User: The target is the protease production enhancer protein, and the binder is a 66-residue minibinder.

Target sequence: MTCNLLLVDDHLLIRAGVKALINDLPGYAVIGELDDGGQLLEVAERLHPDIILLDLSMRHTGGLEALRRLKAALPLSKVLILSMHTDPQLIMQTLESGAHGYLLKDTSAVELEQALGALRHNERYLSPAIAHTVINQALNRGPGHAALQAKNHNLTERQLEILRLIVRGKSTREIACGLGLSIKTVETHRAHVMKRLHIHDVAGLVLFAVREQIISLDD

Starting binder sequence: MKYSLETEAILYFLYKVAQRIESGESMSDEDEELFAALSPEELEFYAERADERYGNGDFLDFLRSR

Backbone model:
């Protein structure tokens, strides 16, 4: 009754070491390895692994889309995420997209074994630090504040402030003057906001801000 | 000392290679490729830490003799 794993990580040595760790655990075997997500669904459908260990920091697009595809195609396979990110919104989106566990790359090998054991027994796993962060986000979901924080989409307070000014129609120069920043600094913040939200024009930012209740149309 | 999973994996890889060498096996081509991914400074750093964790002293001497 061996639990079979597919490892997906673009870091050669880390993947080799994780494979060695897992293969020395009684009742586990690594049956496949990938260095990107391009063939993930095809290989997973061929191998039917019990657990897929998936590194979200790989350089292909749509890690969340890959999770959704795996959930649809391989409902019996469990997905354990390995990630550097502690953002509670990303963690929640990842779990909602089909992940059964979320493990930090800075965790220990003991925690890896605990996570695999939980998934093998149809339990979910979150690193203790991540579980704490998710609980704190849920506790901060008072009617007004939780909605705003849940919809900030990982923007900093400064980035959110700049987003509000953009959608109110302020020019880059007006924002720079009002906040005491250089025009170049404001341009940098605008670019980071657009990149982080995947929105590439001001009209899109306005629609996003209204839809997500960051502003109202009467503002 | 607590190491990240990333560091633990590299130390464990070195430990497993050391076990194979100690049993009389030679380094595989795959092992050689993985070692080539580390600079000499990185290899020495990880090999020393693996020795501290797992007692790979003979393997460290083997690496230095190459």
């Amino acid at each position: 009754m061996t639990c079979n794993l597919l490892l997906v990580d673009d870091h050669l040595l880390i993947r080799a070491g994780v494979k060695a760790l897992i293969n020395d655990l009684p009742g586990y075997a690594v049956i496949g390895e990938l260095d990107d997500g391009g063939q993930l669904l095809e290989v997973a459908e061929r191998l039917h692994p019990d657990i897929i260990l998936l590194d979200l920091s790989m350089r292909h697009t749509g890690g969340l889309e890959a999770l959704r595809r795996l959930k649809a195609a391989l409902p019996l396979s469990k997905v354990l995420i390995l990630s550097m990110h502690t953002d509670p919104q990303l963690i929640m989106q990842t779990l909602e997209s089909g992940a059964h566990g979320y493990l930090l790359k800075d965790t220990s090998a003991v925690e890896l074994e605990q996570a695999l054991g939980a998934l093998r027994h149809n339990e979910r796993y979150l690193s203790p630090a991540i579980a704490h962060t998710v609980i704190n986000q849920a506790l901060n979901r008072g009617p007004g504040h939780a909605a705003l924080q849940a919809k900030n989409h990982n923007l900093t307070e400064r980035q959110l402030e700049i987003l509000r000014l953009i959608v109110r129609g302020k020019s880059t120069r007006e924002i720079a003057c009002g906040l005491g920043l250089s025009i170049k600094t404001v341009e940098t913040h605008r670019a980071h906001v657009m990149k982080r939200l995947h929105i590439h024009d001001v009209a899109g930012l306005v629609l996003f801000a209204v839809r997500e209740q960051i502003i109202s149309l009467d503002d | 000392m607590k190491y990240s999973l990333e560091t633990e994996a590299i130390l464990y890889f070195l430990y497993k290679v050391a076990q194979r060498i100690e049993s009389g096996e030679s380094m595989s081509d795959e092992d050689e490729e993985l070692f080539a991914a580390l600079s000499p400074e990185e290899l020495e750093f990880y090999a020393e830490r693996a020795d501290e964790r797992y007692g790979n002293g003979d393997f460290l001497d083997f690496l230095r003799s190459r």

Where do they meet?

Model: The site is a largely hydrophobic helical stretch of the target, from Leu12 to Asp24, together with Leu82 on a strand, the loop from Lys105 to Ser108, and the helical residues Ala109 and Leu112. The binder lays its first helix across this surface, with support from its second helix and nearby loops. All structures and outcomes here come from a model, so they are plausible predictions that no experiment has checked.

User: The first step is E6D, in the binder's first helix. What happens?

Model: Computed binding goes up. Like the glutamate, Asp6 rests against the target's Ile14, but it also contacts Lys105 and forms a salt bridge with it. Nearby, the binder's Glu8 now meets the target's Ser108 and hydrogen bonds to the backbone of Ala109. The shorter side chain probably places its charge better. This design becomes the baseline.

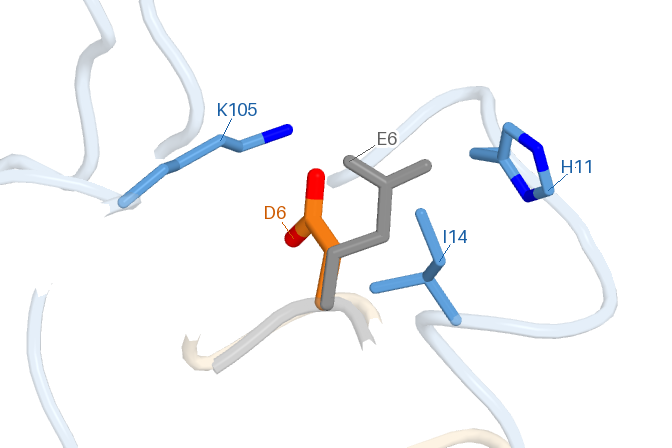
E6D beside the target's His11, Ile14 and Lys105, with the old side chain gray, the new one orange and target residues blue. Only one of the repeated predictions is pictured each time, with dashes for its possible hydrogen bonds; some don't hold up in repeat predictions, and the text doesn't count them.

User: What about Y12K, further along that helix?

Model: The modelled interaction gets much weaker. The binder's Tyr12 lies against the target's Ala20, Leu21 and Asp24, and hydrogen bonds to Asp24. With lysine, the model cannot place the binder reliably. A possible charge pair with Asp24 seems a poor exchange for the ring's broad surface.

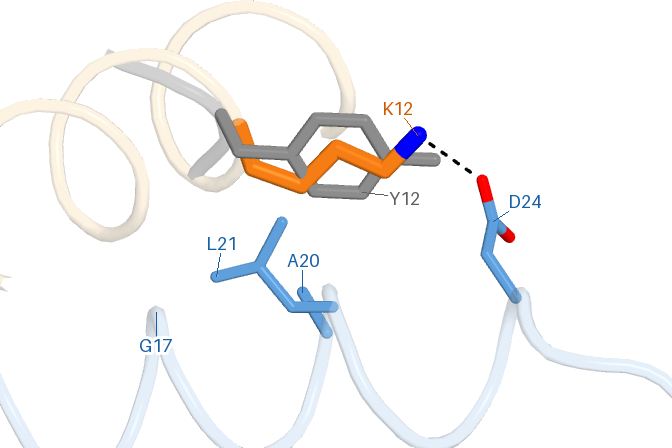
Y12K with the target's Gly17, Ala20, Leu21 and Asp24.

User: And K16Q, one turn later?

Model: It scores far below the baseline. The binder's Lys16 forms a salt bridge with the target's Asp24, whereas neutral glutamine only grazes Ala20 and Asp24. Losing the charge is the likely cause.

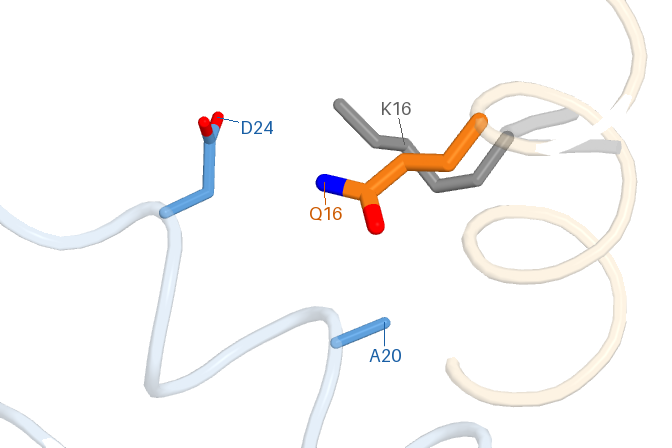
K16Q near the target's Ala20 and Asp24.

User: How does E8Q fare, also in the first helix?

Model: Computed binding goes down. Gln8 keeps the glutamate's contact with the target's Ser108 and its hydrogen bond to the Ala109 backbone. It even adds one to the Thr107 backbone, while the binder's Leu5 gains contact with Lys105. These contacts don't explain the drop, though the negative charge may matter.

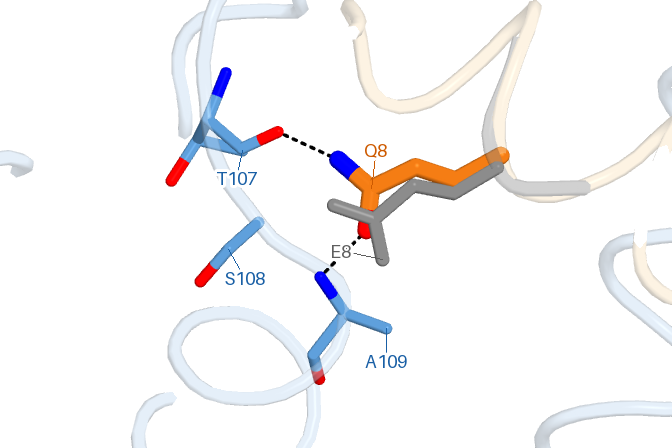
E8Q beside the target's Thr107, Ser108 and Ala109.

User: What does K16N do?

Model: It makes the modelled interaction far weaker, and no dependable binding arrangement emerges. Asparagine is short and uncharged, so it cannot reproduce the lysine's salt bridge to the target's Asp24.

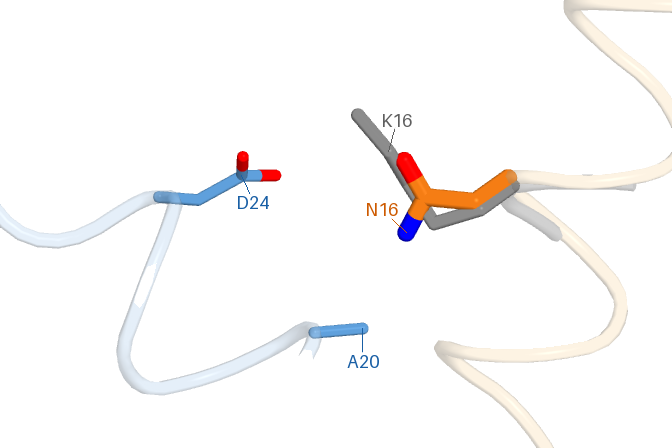
K16N with the target's Ala20 and Asp24.

User: And a hydrophobic residue there, K16I?

Model: Computed binding falls sharply, and the binder's placement is uncertain. Isoleucine offers the target's Asp24 neither a charge nor a hydrogen bond. Since both amides also fare poorly, this position appears to need a long, positive side chain.

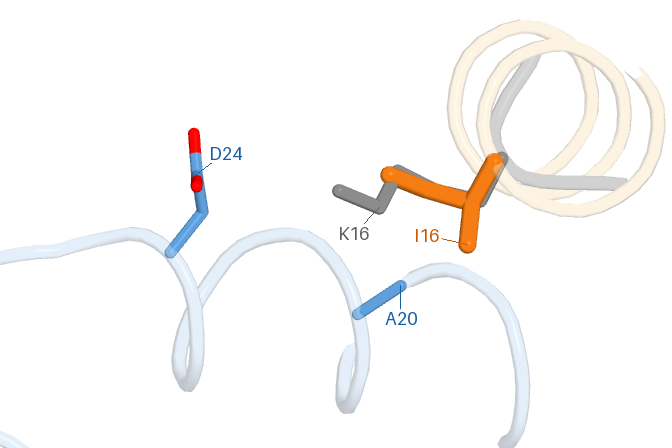
K16I next to the target's Ala20 and Asp24.

User: What comes of L38F, in the loop after the binder's second helix?

Model: It scores about level with the baseline. Phe38 sits against the target's Leu13, as the leucine does. The binder's Ala37 gains contact with Leu13, while its Phe13 and Leu34 lose theirs, so the ring seems merely to redistribute the packing. The baseline keeps Leu38.

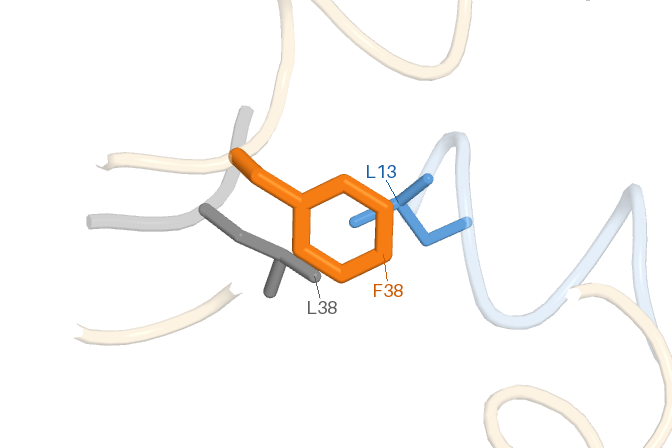
L38F beside the target's Leu13.

User: Back in the first helix, what about Y12S?

Model: Computed binding drops steeply, and the model settles on no trustworthy complex. Serine retains a hydroxyl, but is probably too short to reach the target's Asp24 or cover Ala20 and Leu21 as tyrosine does.

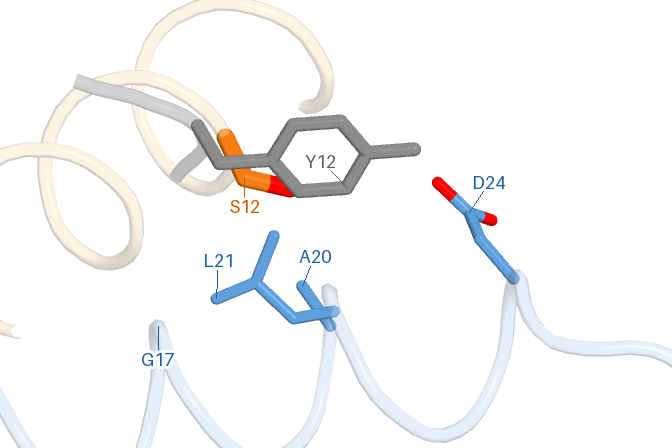
Y12S with the target's Gly17, Ala20, Leu21 and Asp24.

User: How does L38M compare?

Model: The modelled interaction is essentially unchanged. Methionine takes over the contact with the target's Leu13, suggesting that this loop position accepts hydrophobic side chains of several shapes. The substitution is not carried forward.

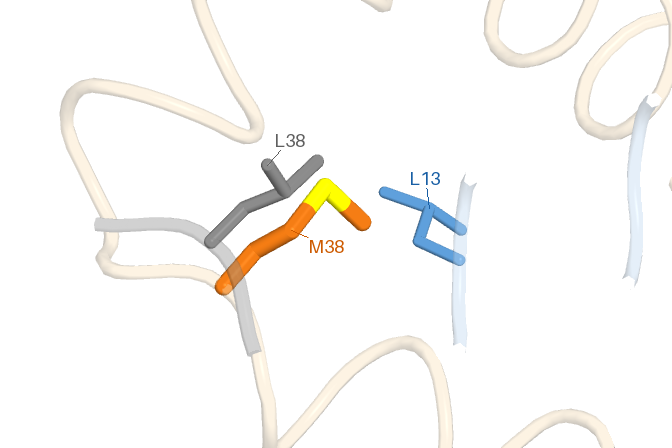
L38M against the target's Leu13.

User: And L34M, in the second helix?

Model: Computed binding holds about steady. Met34 touches the target's Leu12, Leu13 and Ala16, just as leucine does. A flexible nonpolar chain of similar size apparently covers this patch equally well, and Leu34 stays.

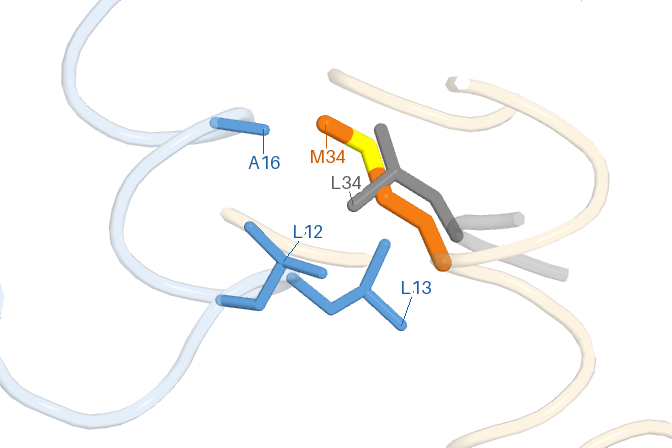
L34M among the target's Leu12, Leu13 and Ala16.

User: What happens with A9Q, in the first helix?

Model: The design scores far below the baseline. The binder's Ala9 nestles against the target's Gly17 and Val18, and with glutamine there is no credible placement. Glycine has no side chain, which lets a partner helix come close, so a long polar residue probably crowds this snug, nonpolar spot.

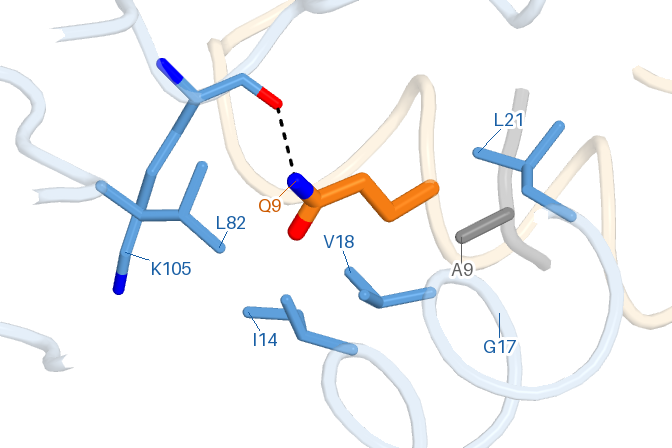
A9Q with the target's Ile14, Gly17, Val18, Leu21, Leu82 and Lys105.

User: What about Y3L, in the binder's opening loop?

Model: The modelled interaction gets weaker. Tyr3 only brushes the target's Thr107, and leucine brushes Thr107 and Ser108. Such faint contacts don't account for the loss.

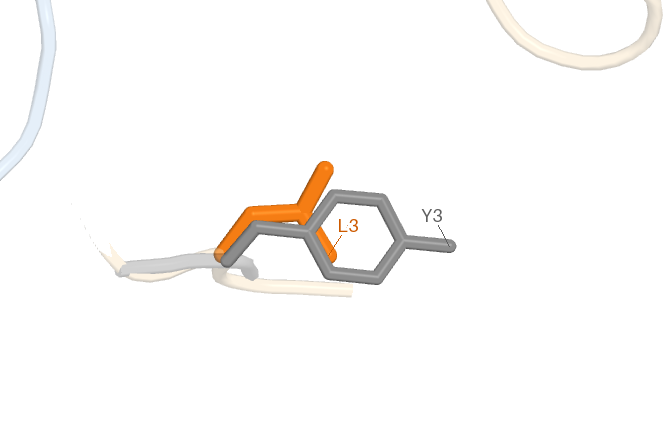
Y3L, with no target residue close enough to be drawn.

User: And A9L?

Model: Computed binding goes down, though less than with glutamine. Leu9 preserves the alanine's contacts with the target's Gly17 and Val18, and the binder's Leu5 picks up Lys105. Together, the two substitutions suggest that bulk is costly here, and polar bulk more so.

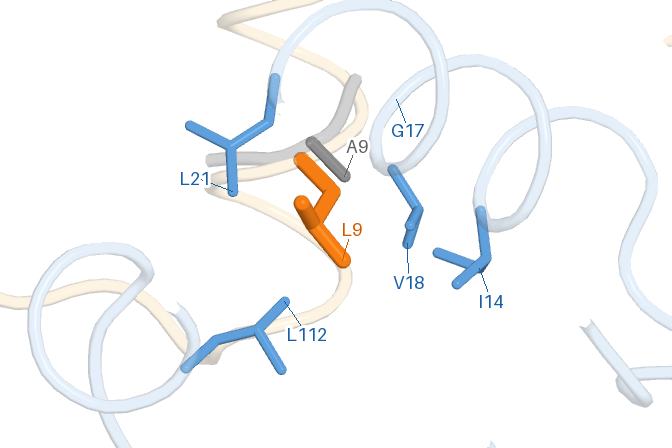
A9L with the target's Ile14, Gly17, Val18, Leu21 and Leu112.

User: Next door, what does I10Y do?

Model: It leaves the modelled interaction much weaker. The binder's Ile10 fits against the target's Leu13 and Ile14, while the tyrosine variant has no reliable position on the target. The large ring and its hydroxyl may not fit against these aliphatic side chains.

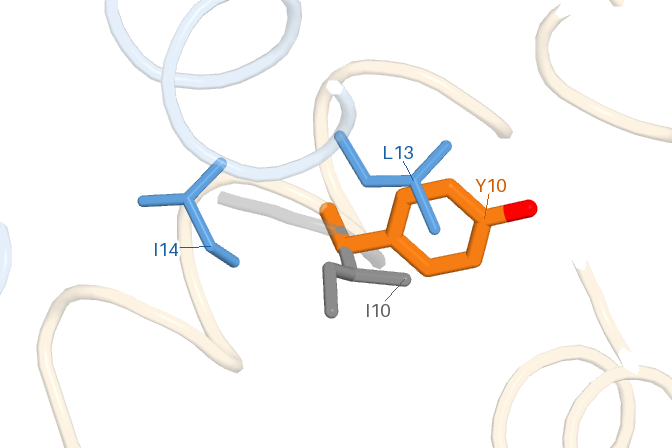
I10Y beside the target's Leu13 and Ile14.

User: How about a different ring, with Y12H?

Model: This scores far below the baseline, with the bound arrangement left in doubt. Histidine is smaller and more polar than tyrosine. Like lysine and serine, it probably cannot both cover the target's Ala20 and Leu21 and hydrogen bond to Asp24.

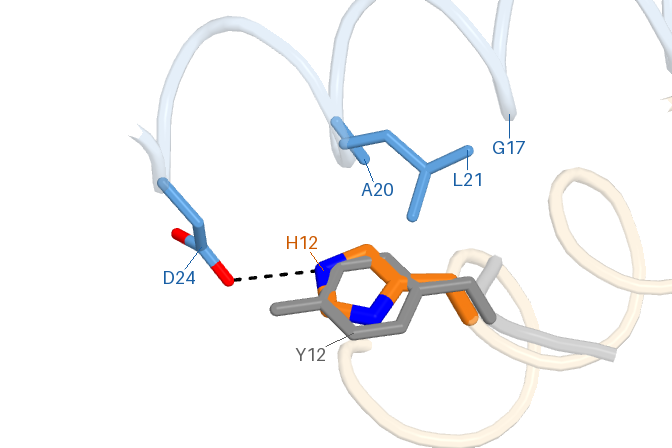
Y12H with the target's Gly17, Ala20, Leu21 and Asp24.

User: What comes of A37L, in the second helix?

Model: Computed binding goes up. The binder's Ala37 has no consistent contact with the target, but leucine reaches the target's Leu12. The longer side chain likely extends the hydrophobic patch formed by the binder's Leu34 and Leu38. This becomes the baseline, now carrying E6D and A37L.

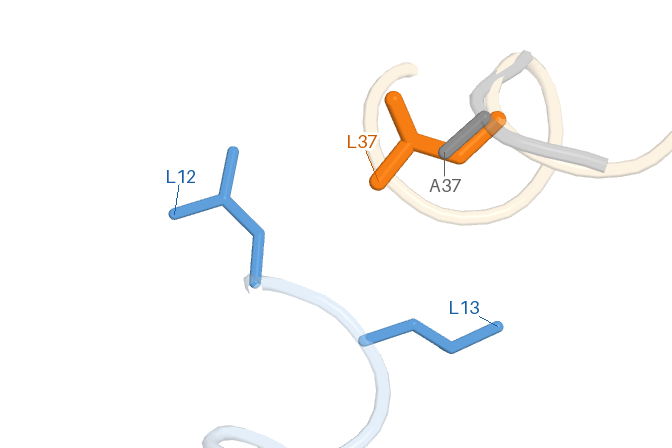
A37L near the target's Leu12 and Leu13.

User: And A50S, in the binder's third helix?

Model: The modelled interaction gets stronger, and the substitution is kept. Neither alanine nor serine makes lasting contact with the target, so the interface doesn't explain the gain. An indirect effect through the binder's fold is possible.

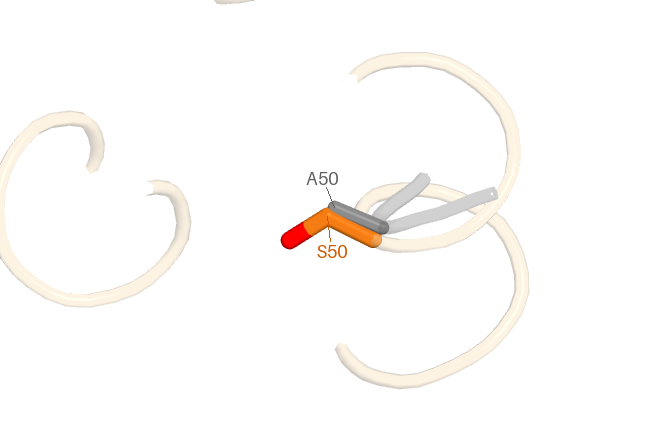
A50S, with no target residue near enough to be shown.

User: Which design comes out best overall?

Model: The one combining E6D, A37L and A50S. It scores far above the starting design, and its interface is predicted with confidence.

Final binder sequence: MKYSLDTEAILYFLYKVAQRIESGESMSDEDEELFALLSPEELEFYAERSDERYGNGDFLDFLRSR

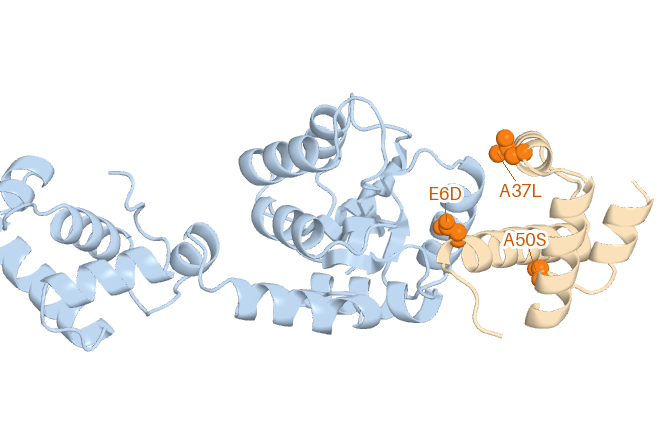
The whole final complex, with the target pale blue, the binder pale orange and the side chains that differ from the start as orange spheres.

User: So what does this target want from a binder?

Model: The predictions favor a first helix that fits closely along the target's helical stretch. On the binder, that means a small Ala9 against the target's Gly17 and Val18, an aliphatic Ile10 against Leu13 and Ile14, Tyr12 covering Ala20 and Leu21 while hydrogen bonding to Asp24, and a positive Lys16 paired with that same aspartate.

Near the target's loop, they favor acidic residues at binder positions 6 and 8. Asp6 stays against Ile14 and Lys105, although its salt bridge is not evident in the final model, and Glu8 hydrogen bonds to the Ala109 backbone. The binder's Leu5 touches the target's Leu82, Thr107, Ala109 and Leu112 and makes backbone hydrogen bonds to Lys105 and Thr107, but no step tests it.

Around the target's Leu12 and Leu13, hydrophobic residues at binder positions 34, 37 and 38 are favored, with some freedom of shape at 34 and 38. Tyr3 and Ser50 are preferred for reasons the contacts leave open.

The predictions argue against enlarging the binder's Ala9, putting tyrosine at position 10, exchanging Tyr12 for a smaller or charged residue, and removing the charge from Glu8 or Lys16.